The problem this site poses is one of mixed chemistry: a cluster of acidic side chains lies close to greasy patches and exposed helix ends, so a binder has to supply positive charge, nonpolar cover and well-placed polar groups all at once. The target is a ribonuclease PIN domain-containing protein from Candidatus Bathyarchaeota archaeon, and PIN domains typically use clustered acidic residues to hold catalytic metal ions. The binder is an 85-residue minibinder. All structures here are computer models, and the binding outcomes are likewise estimated from predicted interfaces; none of it has been measured.

Target sequence: MSKKILVLDSSAFIAGFDLINIQAYSPPLVIEELPKEGPIALRVKALQETKKLNIKKPSENSEKKVYEVSVKIGDKNVLSKADLQLLALAFELKTEGFEPIILTDDYAIQNVAYFLQLNFSSIATFGISKPLKWVIYCPACFKKYDVNKTVCDTCGTKLKRKAEKTNFS

Starting binder sequence: NQQEKELTEEIIIKLMKKFSKLIYLMAQLLDDDDDDEEFEKLVEEFRKILGKMRKLVKKIGKKFYERQFQRFSRTFEMIVEVKKQ

Structure prediction before any mutation:
Amino acid sequence: MSKKILVLDSSAFIAGFDLINIQAYSPPLVIEELPKEGPIALRVKALQETKKLNIKKPSENSEKKVYEVSVKIGDKNVLSKADLQLLALAFELKTEGFEPIILTDDYAIQNVAYFLQLNFSSIATFGISKPLKWVIYCPACFKKYDVNKTVCDTCGTKLKRKAEKTNFS
Amino acid sequence: NQQEKELTEEIIIKLMKKFSKLIYLMAQLLDDDDDDEEFEKLVEEFRKILGKMRKLVKKIGKKFYERQFQRFSRTFEMIVEVKKQ
């Protein structure tokens, strides 16, 4: 049985992707952000009626963990309550043994996902290209970092950031 | 009127799909020093579409689209900043 699941950001409902053989999750605050009428609302209703979308609230413990990481990163003011709930849901599903992929183009969400060791995919390339992840690395000694740092601990070189393709399959 | 609102919303959604594609393309060029000209063409296209979306989002006055505009704008700025490094 596949443990791969999607965790859908609000903008993911804009794209006309097919959820063939994969279950999707989204937290209540993301669903509440969506328009109540129009094409996006119709898509959400269709996904719920076909049992392909599961609306699930993450635990308070998961929300606390994600909030603490977002504070340590220093970008807590960028993320909305819905963004934090999305990340908490993905984190919780991973601890339950699933392999979540967050479907989002939002760099702020992707950045926190990296520090929580959660994978993501862009909305435009879902199902076409391998998911991306952000890495922080030293261009001189090639060490990789999982924290928001500016200089390499070994050589003092200014750290760079790059997007890497993952080997999720 | 209602028809004008529906047309405006359809245009915003189309622009959001274009943003998603542009973000992916720009992210692919972050590691390639030889593609600065291609990257700048994408930056120009993104800025043009952002300007168009800003006007439409203000016109329609719906919170969902205002938040999406803000999120695309911040992601664009972060990608441009990463490229400069």

In the starting model, binder helices 1 and 3 carry most of the interface. On helix 3, R71 forms salt bridges with target D9 and D106, and R74 does so with D83 and D106. F64 covers target L34, P35 and I40, while T75 and M78 meet Y107. On helix 1, M16 and K17 lie against target I14, S20 hydrogen-bonds to D105, and Y24 reaches T125 and S129. This binder is the first parent; each design below is compared with the parent current at that point.

The first design combines K to Q at position 21 and D to G at position 31 with Q to M at position 68 and T to N at position 75. Binding of the target by this binder after the four mutations is predicted to deteriorate, and the parent stands. On helix 3, N75 exchanges T75's hydrogen bond to the backbone of target Y107 for one to the backbone of D105. M68 packs against S10 and S11 where Q68 hydrogen-bonded to S10, and R74 loses its salt bridge with D83. In the loop after helix 1, G31 gives up packing on K162; Q21 makes only slight contact with A124, as K21 did. The weakened charge pairing may contribute, but the mutations are not separated here.

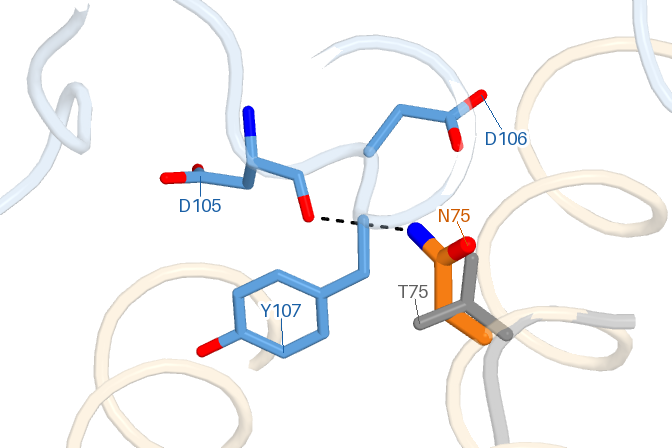
T75N in close-up, with the old side chain in gray, the new one in orange and target residues D105, D106 and Y107 in blue. The close-ups each come from a single predicted structure, whose polar contacts are dashed; a bond that most other predictions lack is treated as absent in the text.

The next design carries only Q to M at position 68, on helix 3. A quick pass on this mutation suggests it is binding-neutral, with predicted binding about level with the parent, which is kept. Q68 hydrogen-bonds to target S10; M68 instead packs on S10 and S11, and R71 nearby loses its own hydrogen bond to S10. Nonpolar contact plausibly makes up for the lost polar contact. Since this mutation alone is neutral, the previous design's decline probably involves its other changes.

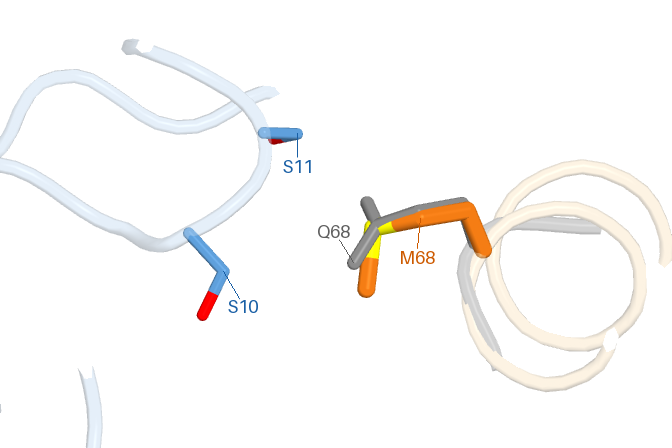
Q68M in close-up, with target residues S10 and S11.

Next comes T to S at position 75, on helix 3, alone. In our computational screen, this mutation is predicted to strengthen binding, and the design becomes the parent. S75 keeps the hydrogen bond to the backbone of target Y107 but no longer packs on that residue. Elsewhere, L30 now reaches Y107 and Q68 touches S11, while M16 releases I14. The likely advantage is that serine retains the hydroxyl with less bulk, letting neighbors settle closer.

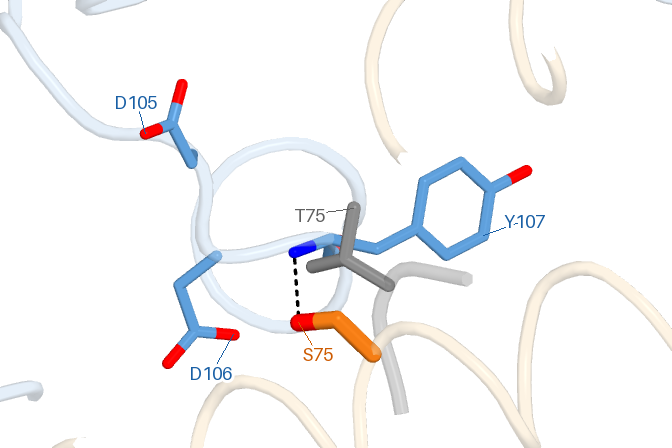
T75S in close-up, with target residues D105, D106 and Y107.

The following design makes four mutations: Y to R at position 24, A to E at position 27, D to E at position 33 and M to K at position 78. The result is a much worse binder by prediction, so the parent is unchanged. The binder shifts on the target. On helix 1, R24 packs on A124 and T125 where Y24 packed on S122 and T125, and E27 gains packing on W134. In the loop, E33 loses D33's salt bridge with K160. On helix 3, K78 keeps Y107 but loses N77 and A108. Putting charge where an aromatic and a nonpolar side chain had packed is a plausible cost, though no single mutation can be blamed.

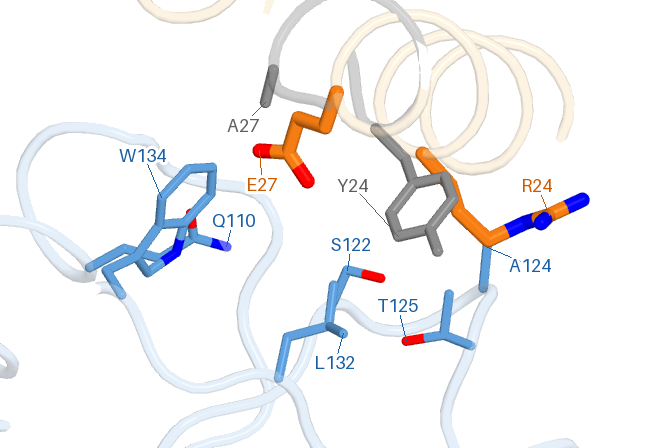
Y24R and A27E in close-up, with target residues Q110, S122, A124, T125, L132 and W134.

Another four-mutation design has Y to K at position 24, A to Q at position 27, R to M at position 67 and S to L at position 75. The takeaway is that predicted binding deteriorates sharply, and the parent remains in place. The model adopts a different pose. K24 has no lasting contact with the target, and M67 likewise loses R67's packing on E33. Q27 gains a hydrogen bond to the backbone of A124 and packs on I128. L75 packs on A124, but the hydrogen bond S75 made to the backbone of Y107 is gone; leucine has no polar group to replace it, which may be part of the loss.

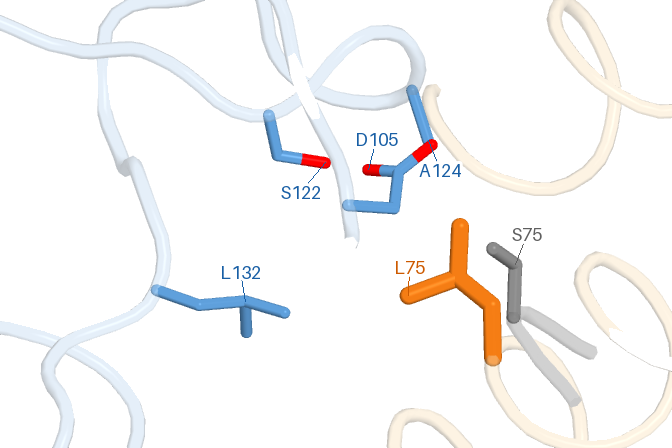
S75L in close-up, with the old binder laid onto the new pose and target residues D105, S122, A124 and L132.

The next design pairs K to E at position 17, on helix 1, with F to I at position 64, on helix 3. Binding of the target by this binder after both mutations is predicted to deteriorate greatly, and the parent is retained. E17 loses K17's packing on target A15 and only grazes A124. I64 still covers I14, L34 and P35 but no longer reaches I40, perhaps because isoleucine lacks the breadth of an aromatic ring. D33 also loses its salt bridge with K160. These modest contact changes do not fully explain so large a drop.

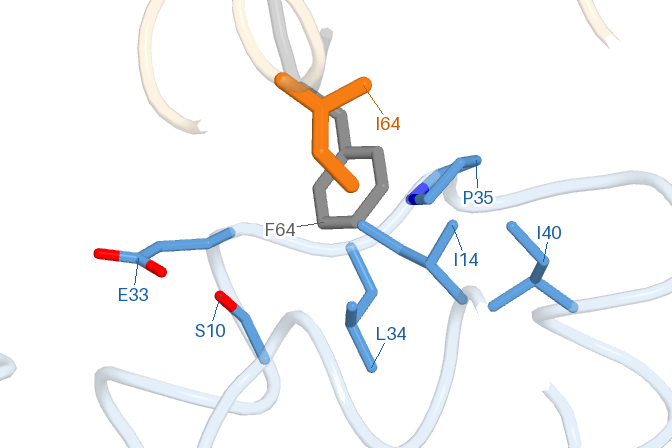
F64I in close-up, with target residues S10, I14, E33, L34, P35 and I40.

Two helix 3 mutations follow: R to F at position 71 and M to Y at position 78. A quick pass on the pair suggests it hurts binding badly, again by prediction, and the parent is not replaced. In the parent, R71 forms salt bridges with target D9, D83 and D106 and hydrogen-bonds to S10, while M78 packs on N77, Y107 and A108. The model finds no trustworthy placement for the variant, so its new contacts cannot be read. Phenylalanine cannot supply the positive charge that R71 brings to those acids, a likely but unisolated cause.

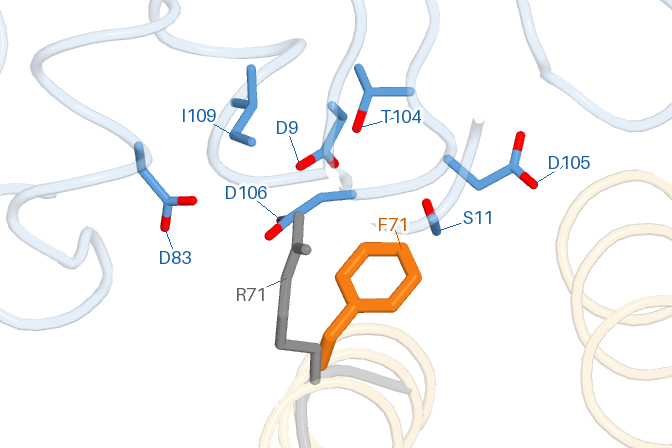
R71F in close-up, with target residues D9, S11, D83, T104, D105, D106 and I109.

The next design joins S to K at position 20, on helix 1, to F to G at position 64, on helix 3. In our computational screen, this combination is predicted to weaken binding severely, leaving the parent as it was. S20 hydrogen-bonds to D105 and to the backbone of A124, and F64 covers I14, L34, P35 and I40. The variant's bound arrangement is too uncertain to interpret. Glycine has no side chain with which to cover that nonpolar patch, which probably matters, but the effect of K20 cannot be separated from it.

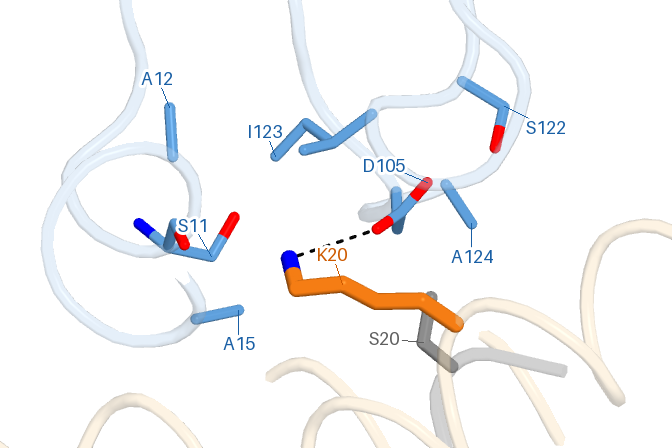
S20K in close-up, with target residues S11, A12, A15, D105, S122, I123 and A124.

Y to H at position 24, on helix 1, is then made alone. It gives a far worse binder by prediction, and the parent holds. H24 still packs on target T125 but loses Y24's contact with S122. L30 also leaves Y107 and Q68 leaves S11, although M16 and K17 both gain I14. Histidine's smaller ring may cover this surface less well, yet the mixed contacts do not account for the size of the decline.

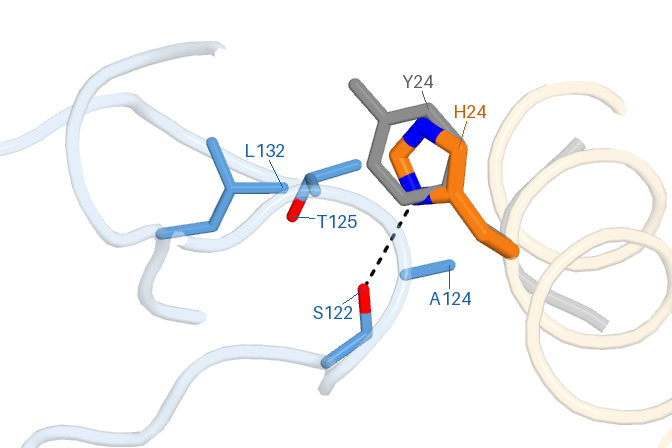
Y24H in close-up, with target residues S122, A124, T125 and L132.

The next design combines A to L at position 27, on helix 1, with F to Y at position 64, on helix 3. The takeaway is that predicted binding improves, and this design becomes the parent. L27 packs on W134, which A27 scarcely reached. Y64 keeps its packing on L34, P35 and I40, gives up I14, and adds packing on S10 and a hydrogen bond to that residue's backbone. M16 and K17 take up contact with I14, and E9 meets P39, while L30 releases Y107. Tyrosine plausibly works here because it keeps the aromatic ring and adds a polar group, but the gain belongs to the pair.

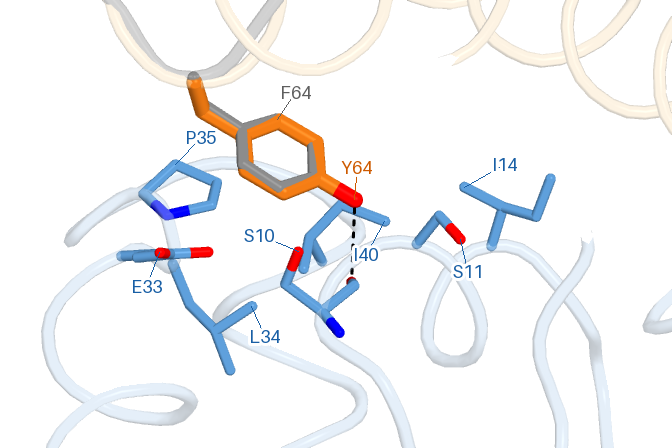
F64Y in close-up, with target residues S10, S11, I14, E33, L34, P35 and I40.

R to N at position 67, on helix 3, is tested alone. Binding of the target by this binder after the mutation is predicted to remain comparable, and the parent is kept. R67 packs on target E33; the shorter N67 makes no lasting contact. The likely reading is that this contact adds little to predicted binding in this parent.

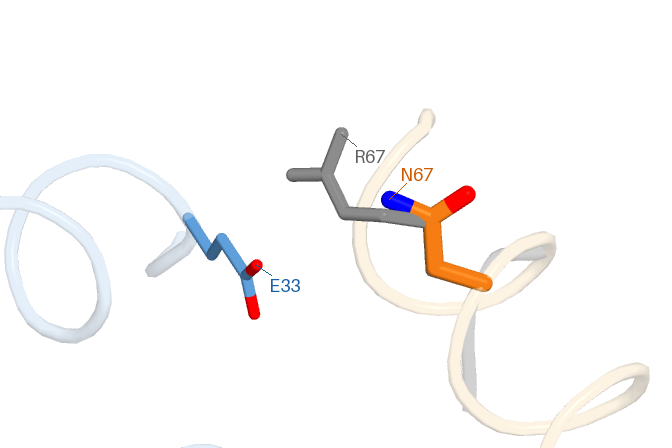
R67N in close-up, with target residue E33.

Another single mutation on helix 3 is F to R at position 72. A quick pass on it suggests a large loss of predicted binding, so the parent does not change. F72 packs on target D105, whereas the variant yields no dependable pose. Opposite charge might have been expected to favor arginine beside an aspartate, so the loss hints that the aromatic ring matters more here.

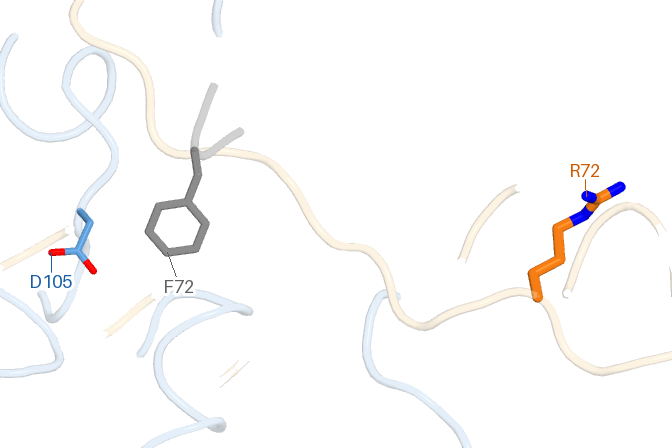
F72R in close-up, with the variant laid onto the earlier design's pose and target residue D105.

The next design makes K to L at position 17, K to A at position 21 and Y to H at position 24, all on helix 1, plus V to D at position 82 on helix 3. In our computational screen, this set is predicted to strengthen binding, and the design becomes the parent. L17 packs on A15 as well as I14, while A21 makes only slight contact with A124. H24 keeps S122 and T125 but loses Y24's contacts with S129 and L132. D82 keeps V82's packing on Y107 and adds a hydrogen bond to it. L30 regains Y107, though I23 leaves D105. Extra nonpolar cover from L17 is one plausible help. The same Y24H mutation is predicted to be harmful alone in an earlier parent, so its effect seems to depend on its surroundings.

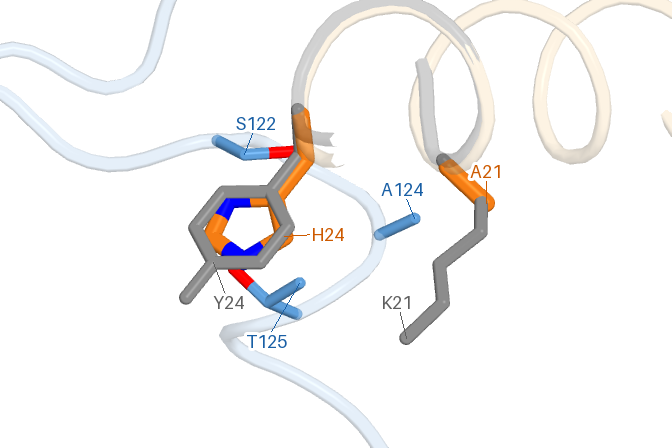
Y24H and K21A in close-up, with the old binder laid onto the new pose and target residues S122, A124 and T125.

Two helix 1 mutations come next: I to E at position 13 and L to I at position 30. Together they bring no real change in predicted binding, and the parent stays. I13 packs on target I14, P39 and I40; E13 keeps I14 and I40, loses P39 and forms a salt bridge with R43. I30 retains Y107 and adds W134. The new charge pair may offset lost nonpolar cover.

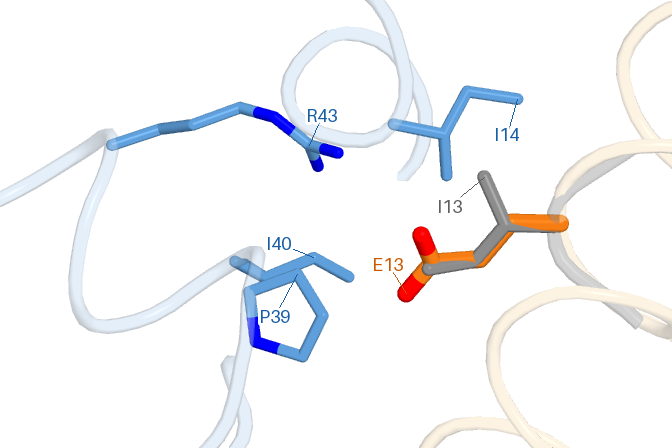
I13E in close-up, with the old binder laid onto the new pose and target residues I14, P39, I40 and R43.

The following design has S to A at position 20, A to M at position 21, R to K at position 67 and F to Y at position 72. The takeaway is that predicted binding holds steady, and the parent is retained. A20 packs on I123 but loses S20's hydrogen bonds to D105, S122 and the backbones of I123 and A124. M21 gains packing on A124 and T125. K67 preserves both packing and a salt bridge with E33, and Y72 keeps its packing on D105 while adding a hydrogen bond. Gains at positions 21 and 72 may balance the polar losses at 20.

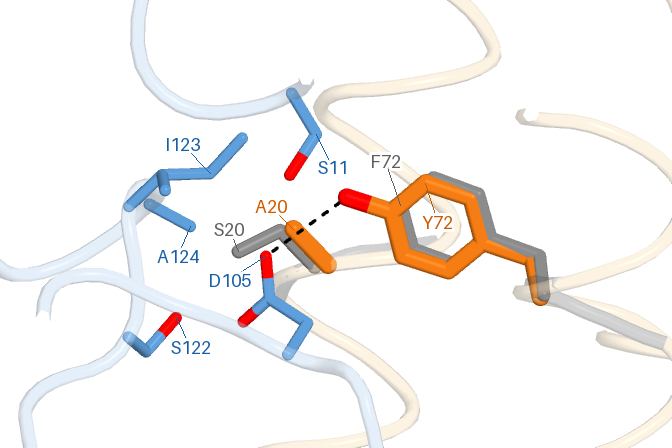
S20A and F72Y in close-up, with the old binder laid onto the new pose and target residues S11, D105, S122, I123 and A124.

L to I at position 30, on helix 1, is now made by itself. Binding of the target by this binder after the mutation is predicted to remain comparable, and the parent is unchanged. I30 keeps L30's packing on Y107 and adds W134, while I13 loses I40. The two side chains are similar in size and both nonpolar, which fits the near-equal result.

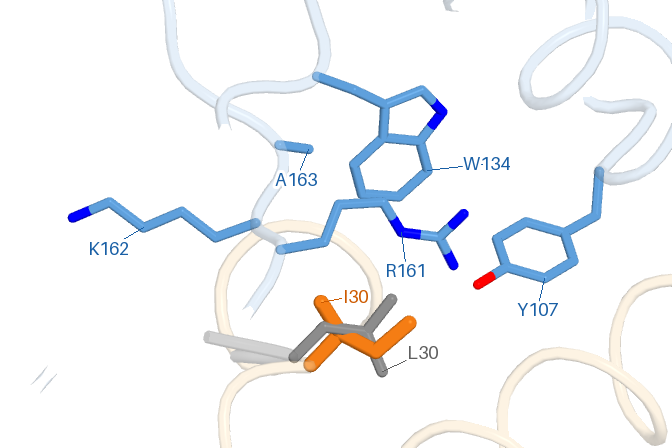
L30I in close-up, with the old binder laid onto the new pose and target residues Y107, W134, R161, K162 and A163.

The best design overall is the parent that carries L17, A21, H24, L27, Y64, S75 and D82. It is predicted to bind far better than the starting binder, and its modelled interface is confident.

Final binder sequence: NQQEKELTEEIIIKLMLKFSALIHLMLQLLDDDDDDEEFEKLVEEFRKILGKMRKLVKKIGKKYYERQFQRFSRSFEMIVEDKKQ

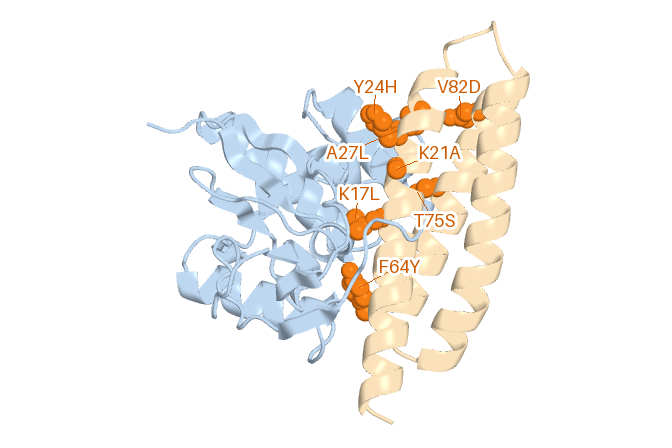
The whole final complex, with the target in pale blue, the binder in pale orange and the side chains that differ from the start shown as orange spheres.

For this target, the predictions favor a binder whose helix 3 meets the acidic cluster with positive charge. R71 answers D9, D83 and D106, and replacing it with phenylalanine accompanies a collapse in predicted binding, though M78 changes too. Position 64 favors an aromatic side chain over L34, P35 and I40: tyrosine appears in an improved pair, isoleucine and glycine in failing ones. Position 72 also favors an aromatic, since arginine alone is strongly unfavorable and tyrosine is tolerated in company. At 75, a small hydroxyl side chain is best supported, because serine alone improves on threonine while asparagine and leucine appear only in losing combinations.

Helix 1 favors nonpolar cover near I14 and A15, with leucine at 17 and either leucine or isoleucine at 30. Position 13 tolerates glutamate, at least alongside I30. Position 24 depends on context: lysine and arginine occur in poor combinations, and histidine fails alone but sits in the best design. Positions 67 and 68 are more forgiving, as single changes to asparagine and methionine leave predicted binding level. What to avoid, then, is removing the charge at 71 or the aromatic ring at 64 or 72, and assuming that a mutation at 24 will behave the same way in every parent.